# Substitutions in a minibinder against a recombinase domain-containing protein

The target is a recombinase domain-containing protein from the Parcubacteria group.

Target sequence: MYKKPKNDDKYQWTNHVVGKMLYYRISESLVKRVVRFPKRTETGVAPDTIACMQSTGSKNRPSEVWTMYQSIGEKKKKIISAWRYPGVSKVGEPIPIPEEILNELTEL

Starting binder sequence: MSLEKIASKLIKKAEEKGRDDLIDLIFFIYNYIVRYERKEKKGGKGLSSREEKIYNEAKRLFKKLYKEFLQ

All structures and binding changes here are a computer model's predictions, not measurements.

## N31V+Y32R

Q: What does N31V+Y32R, in the binder's second helix, do?

A: Predicted binding is greatly reduced. Binder Tyr32 originally rests against target Ile97 and Leu102, while Asn31 only grazes target Ile95. The candidate cannot be placed reliably, possibly because a charged arginine suits that nonpolar patch poorly.

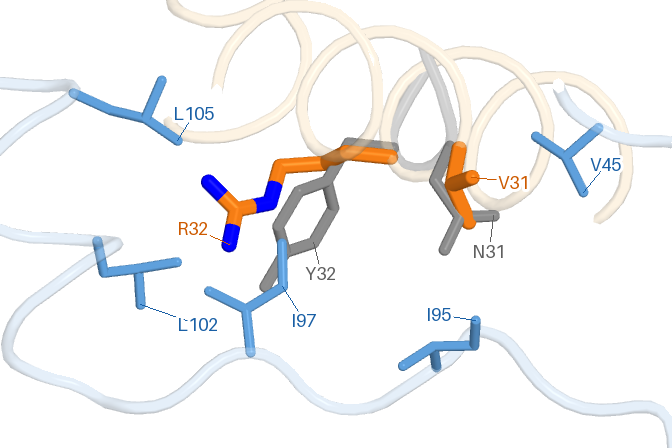
N31V+Y32R laid onto the earlier pose near target Ile95, Ile97 and Leu102, with old side chains gray, new ones orange and target residues blue. These views use one predicted model apiece and draw its polar contacts as dashes; the description keeps to bonds found in a majority of the models.

## E4Q+F27Y

Q: How does E4Q+F27Y compare with the start?

A: It reduces predicted binding. Binder Glu4, in helix 1, hardly reaches the target, but Phe27 sits among target Val45, Ala51, Met68 and Ile95. Burying a hydroxyl there may be costly, though the candidate's pose is uncertain.

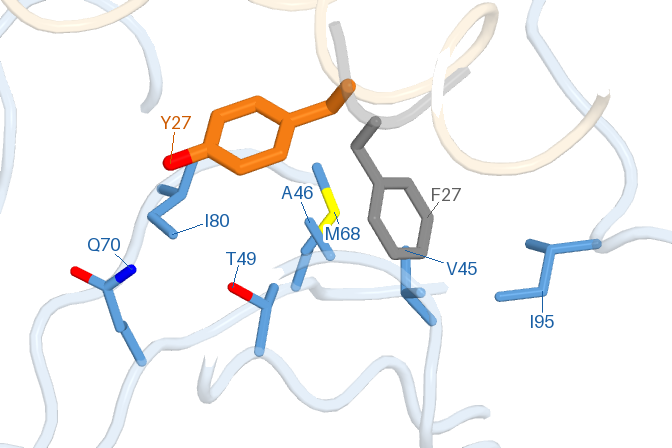
F27Y beside target Val45, Met68 and Ile95.

## N31E+L61F

Q: What follows from N31E+L61F?

A: Predicted binding is essentially unchanged. Binder Glu31 only skims the surface, as asparagine does, and Phe61 in helix 3 meets target Leu108 just as leucine does. The start remains the running best.

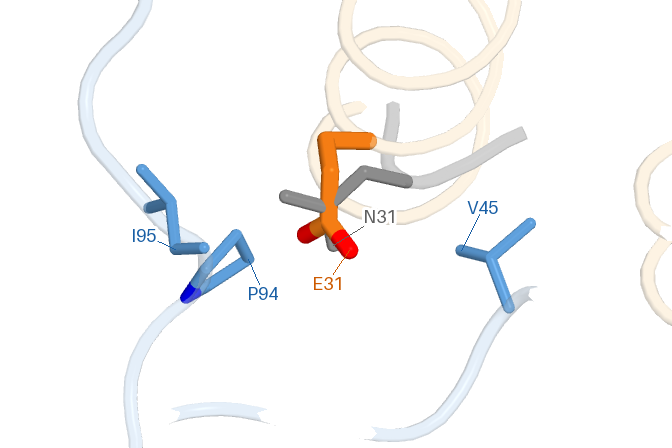
N31E near target Val45, Pro94 and Ile95.

## D20Y+R35Y

Q: How do the two tyrosines of D20Y+R35Y fare?

A: They leave predicted binding about level. The binder gives up salt bridges from Asp20 to target Lys78 and from Arg35 to target Glu42. However, Tyr20 hydrogen-bonds to Lys78 and lies against target Thr14, His16 and Ile80, which may compensate.

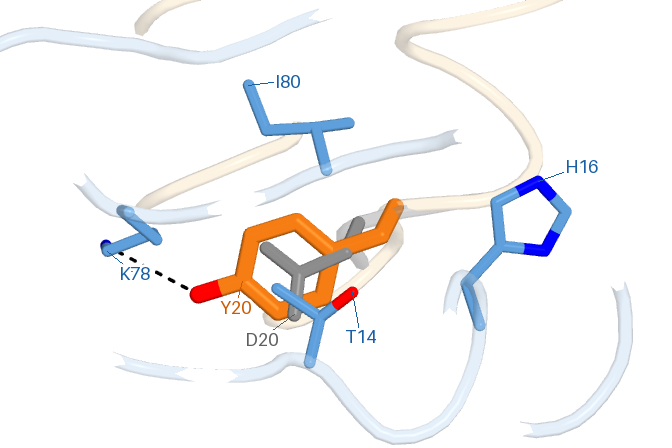
D20Y among target Thr14, His16, Lys78 and Ile80.

## F27L+R60M

Q: What is the effect of F27L+R60M?

A: Predicted binding is reduced, and no dependable pose emerges. Leucine may underfill the site of binder Phe27, while methionine cannot reproduce Arg60's hydrogen bond to the backbone of target Leu108. Either could be responsible.

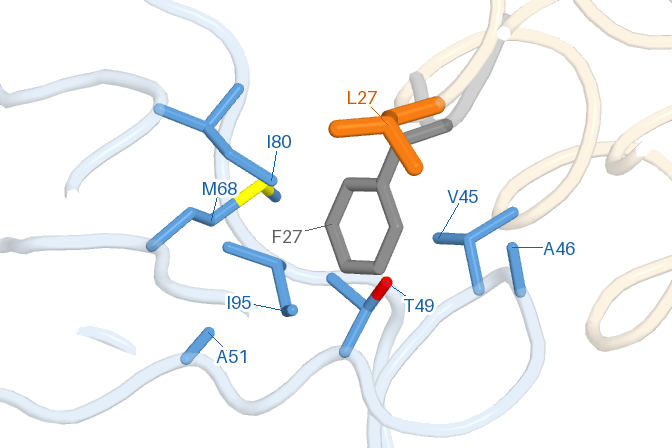
F27L near target Val45, Ala51, Met68 and Ile95.

## D20H+I23N

Q: Where does D20H+I23N leave the design?

A: Predicted binding is sharply reduced, with the binder's placement unresolved. The substitutions remove the acid that pairs with target Lys78 and the nonpolar side chain that leans on target Ile80. Both losses plausibly contribute.

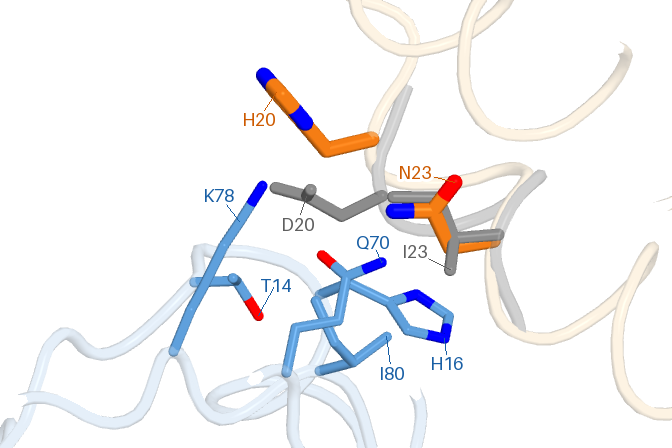
D20H+I23N laid onto the earlier pose near target Thr14, Lys78 and Ile80.

## I23D+L25G

Q: What happens with I23D+L25G?

A: There is a large reduction in predicted binding and no trustworthy pose. Binder Ile23 normally covers target Ile80, and Leu25 covers target Leu105 and Leu108. Aspartate probably suits the first site badly, while glycine removes a side chain and may loosen helix 2.

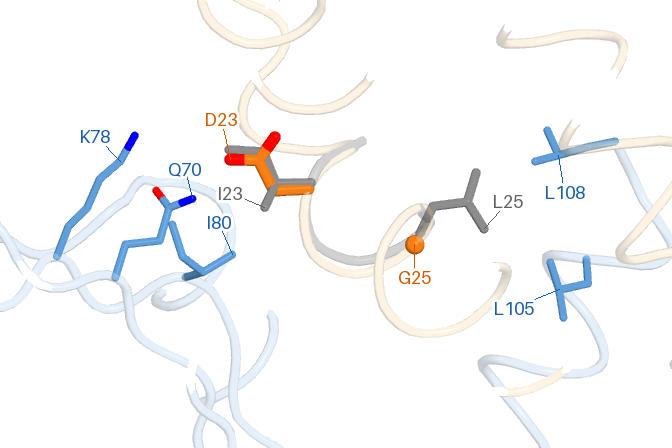
I23D+L25G laid onto the earlier pose near target Ile80, Leu105 and Leu108.

## F28H+I29A

Q: How does F28H+I29A, midway along helix 2, fare?

A: Predicted binding is greatly improved, making this candidate the running best. Binder His28 keeps phenylalanine's contacts with target Trp83, Ile97 and Ile101 and adds Pro98. Ala29 gives up isoleucine's contact with target Leu105, and binder Asp20 now reaches target Ile80.

Smaller side chains may let the helix seat better. Still, the contacts do not explain so large a gain, since the Pro98 contact also appears in the two unchanged candidates. Neither substitution can be credited alone.

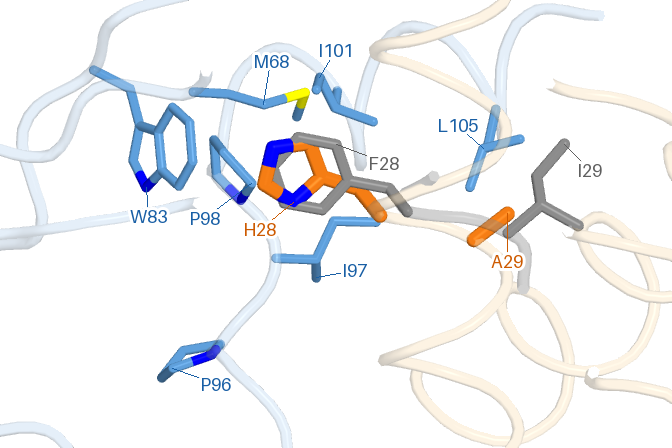
F28H+I29A with target Trp83, Ile97, Pro98, Ile101 and Leu105.

## E4R+S8R

Q: What does E4R+S8R do to the new running best?

A: Predicted binding stays about the same. Both helix 1 positions go from faint contact to hydrogen bonding, Arg4 with the backbone of target Gly44 and Arg8 with that of Val45. Losses elsewhere, including binder Glu57 against target Leu105, may offset this. Neither substitution is kept.

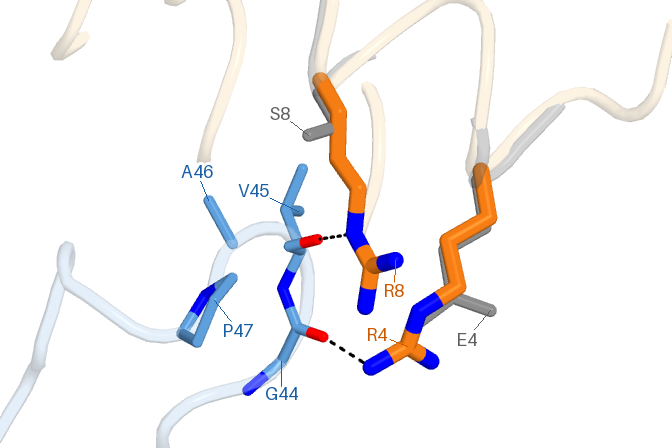
E4R+S8R beside target Gly44, Val45 and Ala46.

## F27W+N31Q

Q: What comes of F27W+N31Q?

A: It improves predicted binding, and both substitutions join His28 and Ala29 in the running best. Binder Trp27 retains target Thr49, Ala51, Met68 and Ile95 as neighbours, trading Val45 for Glu42. Where Asn31 touches target Pro94, Gln31 lies against Ile95 and hydrogen-bonds to its backbone.

The broader ring may fill the site better, and glutamine's extra carbon may bring its amide within bonding range. Their separate shares are unknown.

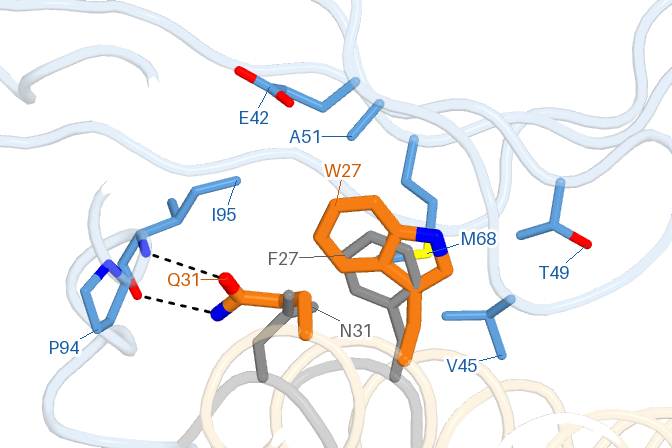
F27W+N31Q with target Glu42, Thr49, Ala51, Met68 and Ile95.

## R35I+R50L

Q: How does the design respond to R35I+R50L?

A: Predicted binding is strongly reduced. Binder Arg35 pairs with target Glu42, and Arg50 with target Glu99; nonpolar replacements make neither salt bridge. Binder Lys39 also loses its bridge to target Glu93, suggesting that charge pairing with these acids matters collectively.

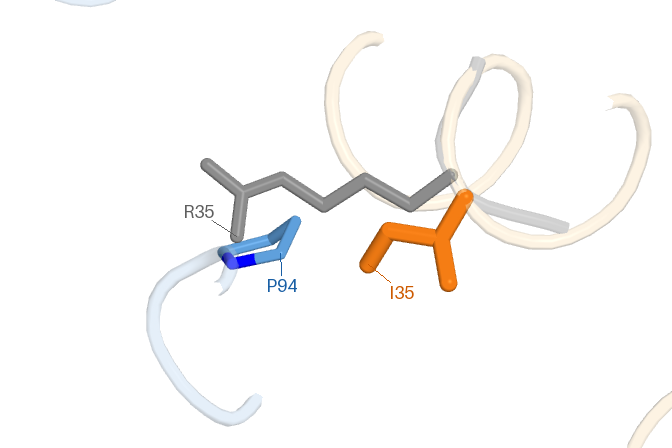
R35I near target Pro94, with the old binder laid onto the new pose.

## S8R+D24E

Q: What does S8R+D24E change?

A: Predicted binding is roughly unchanged, so the running best stands. Binder Glu24 preserves aspartate's hydrogen bonds to target His16 and Ser81, and Arg8 bonds to the backbone of target Val45. Glu24 also approaches the like-charged target Glu104, which may cancel any benefit.

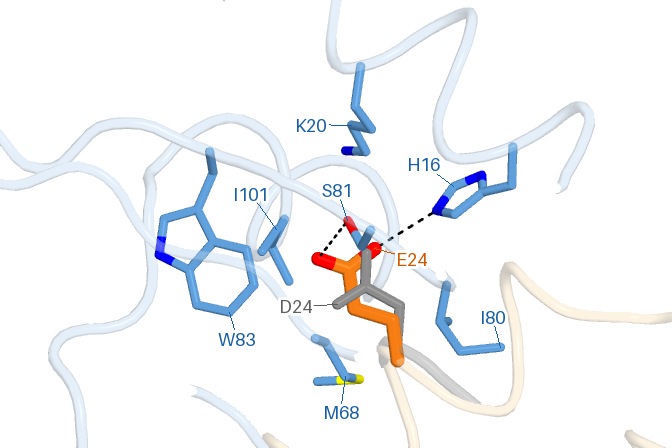
D24E among target His16, Met68, Ser81 and Ile101.

## R35K+R60M

Q: What is the result of R35K+R60M?

A: The pair reduces predicted binding. Although still positive, binder Lys35 misses target Glu42 and Glu93, keeping only Pro94. Met60 loses arginine's hydrogen bonds to the backbone of target Leu105 and Leu108. Arginine's reach and multiple donors may matter at either position.

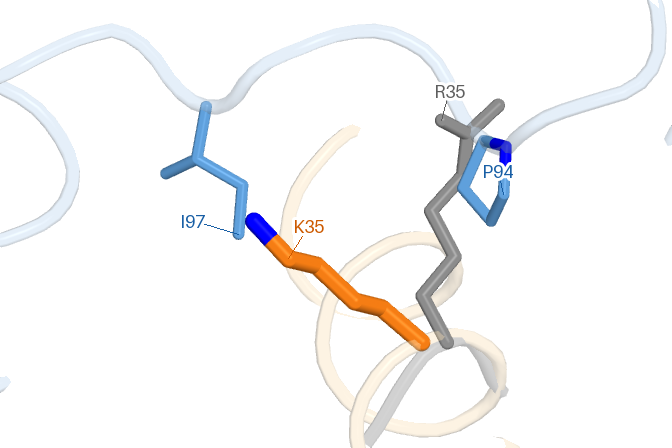
R35K near target Pro94 and Ile97, with the old binder laid onto the new pose.

## E4M+R35Q

Q: How does E4M+R35Q compare with the running best?

A: Predicted binding is reduced. Binder Met4 settles against target Val45, but neutral Gln35 has no salt bridge to target Glu42, and binder Trp27 loses touch with that acid too. These losses are a likely cause, apparently without the compensation Tyr20 may give R35Y.

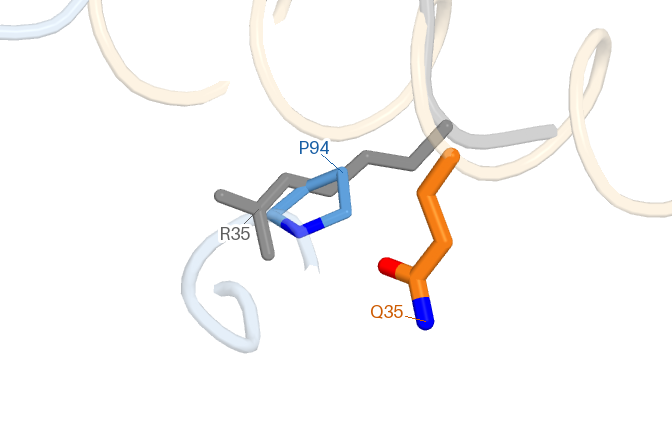
R35Q near target Pro94, with the old binder laid onto the new pose.

## Y30R+Q31F

Q: Where does Y30R+Q31F lead?

A: Predicted binding is much reduced. Binder Arg30 still meets target Val45, and Phe31 contacts target Pro94 and Ile95 but cannot make glutamine's backbone hydrogen bond. That loss may not explain the whole drop, since earlier designs manage without the bond. Bulk at 31 or charge at 30 could add to it.

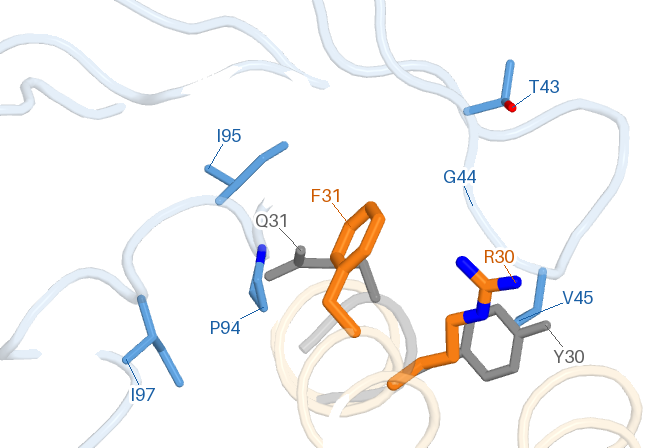
Y30R+Q31F beside target Val45, Pro94 and Ile95.

## L25F+I54L

Q: What do the nonpolar exchanges L25F+I54L do?

A: They reduce predicted binding. Binder Phe25 extends beyond target Leu105 to His16, Glu104 and Leu108, while Leu54 stays against target Leu102. Binder Asp20 and His28 lose contact with target His16 and Pro98 respectively, so the larger ring may nudge helix 2 out of place.

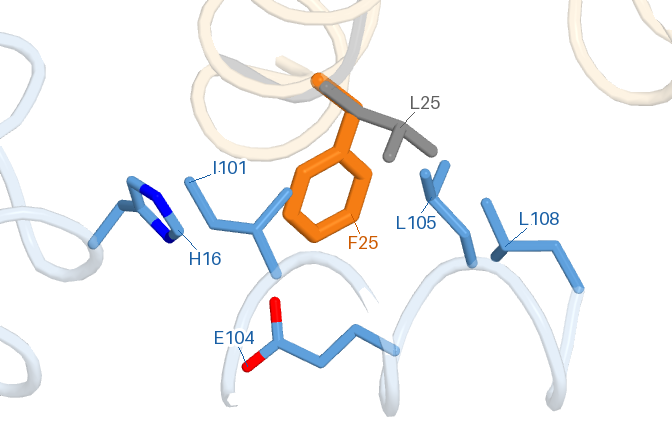
L25F among target His16, Glu104, Leu105 and Leu108.

## I23V+D24L

Q: How does I23V+D24L fare?

A: Predicted binding is greatly reduced, and the pose becomes unreliable. Leucine cannot make binder Asp24's hydrogen bonds to target His16 and Ser81, which the tolerated glutamate preserves. That is a plausible cause, though the shorter Val23 may also cover target Ile80 less well.

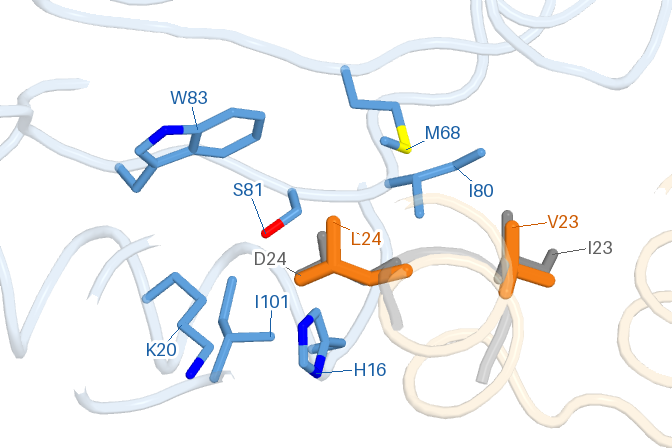
I23V+D24L near target His16, Ile80 and Ser81.

## F27W+F28H+I29A+N31Q

The best design overall carries F27W+F28H+I29A+N31Q. Its modelled interface is confident, and its predicted binding is greatly improved over the start.

Final sequence: MSLEKIASKLIKKAEEKGRDDLIDLIWHAYQYIVRYERKEKKGGKGLSSREEKIYNEAKRLFKKLYKEFLQ

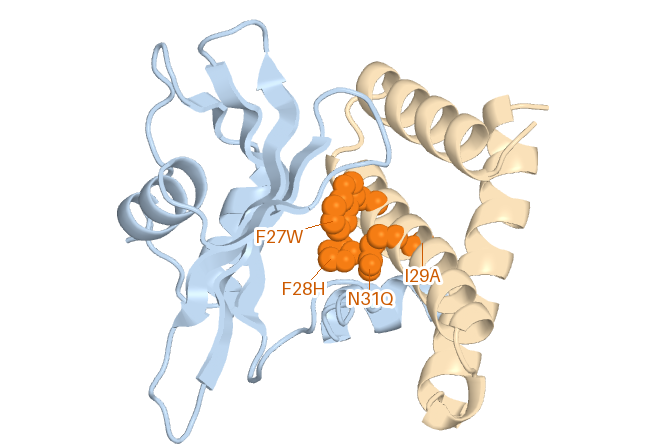
The final complex, with the target pale blue, the binder pale orange and the substituted side chains as orange spheres.

Q: What does this target want from a binder?

A: The predictions favor an interface centred on helix 2. They prefer tryptophan at 27 against target Met68 and Ile95, together with glutamine at 31 for the backbone bond. They also prefer histidine at 28 by target Trp83, paired with a small alanine at 29.

Around this core, they favor nonpolar contact from binder Ile23, Leu25, Tyr30 and Tyr32, and an acid at 24 for target His16 and Ser81. Binder Asp20, Arg35 and Arg50 supply opposite charges for target Lys78, Glu42 and Glu99, while binder Arg60 donates hydrogen bonds to the target's backbone.

Judging from paired substitutions, the predictions discourage polar residues at 23, leucine at 24, glycine or phenylalanine at 25, tyrosine or leucine at 27, and uncompensated loss of the interface arginines. The same goes for replacing Tyr30 or Tyr32 with arginine alongside a nonpolar residue at 31. Extra contacts from helix 1 bring no clear predicted gain.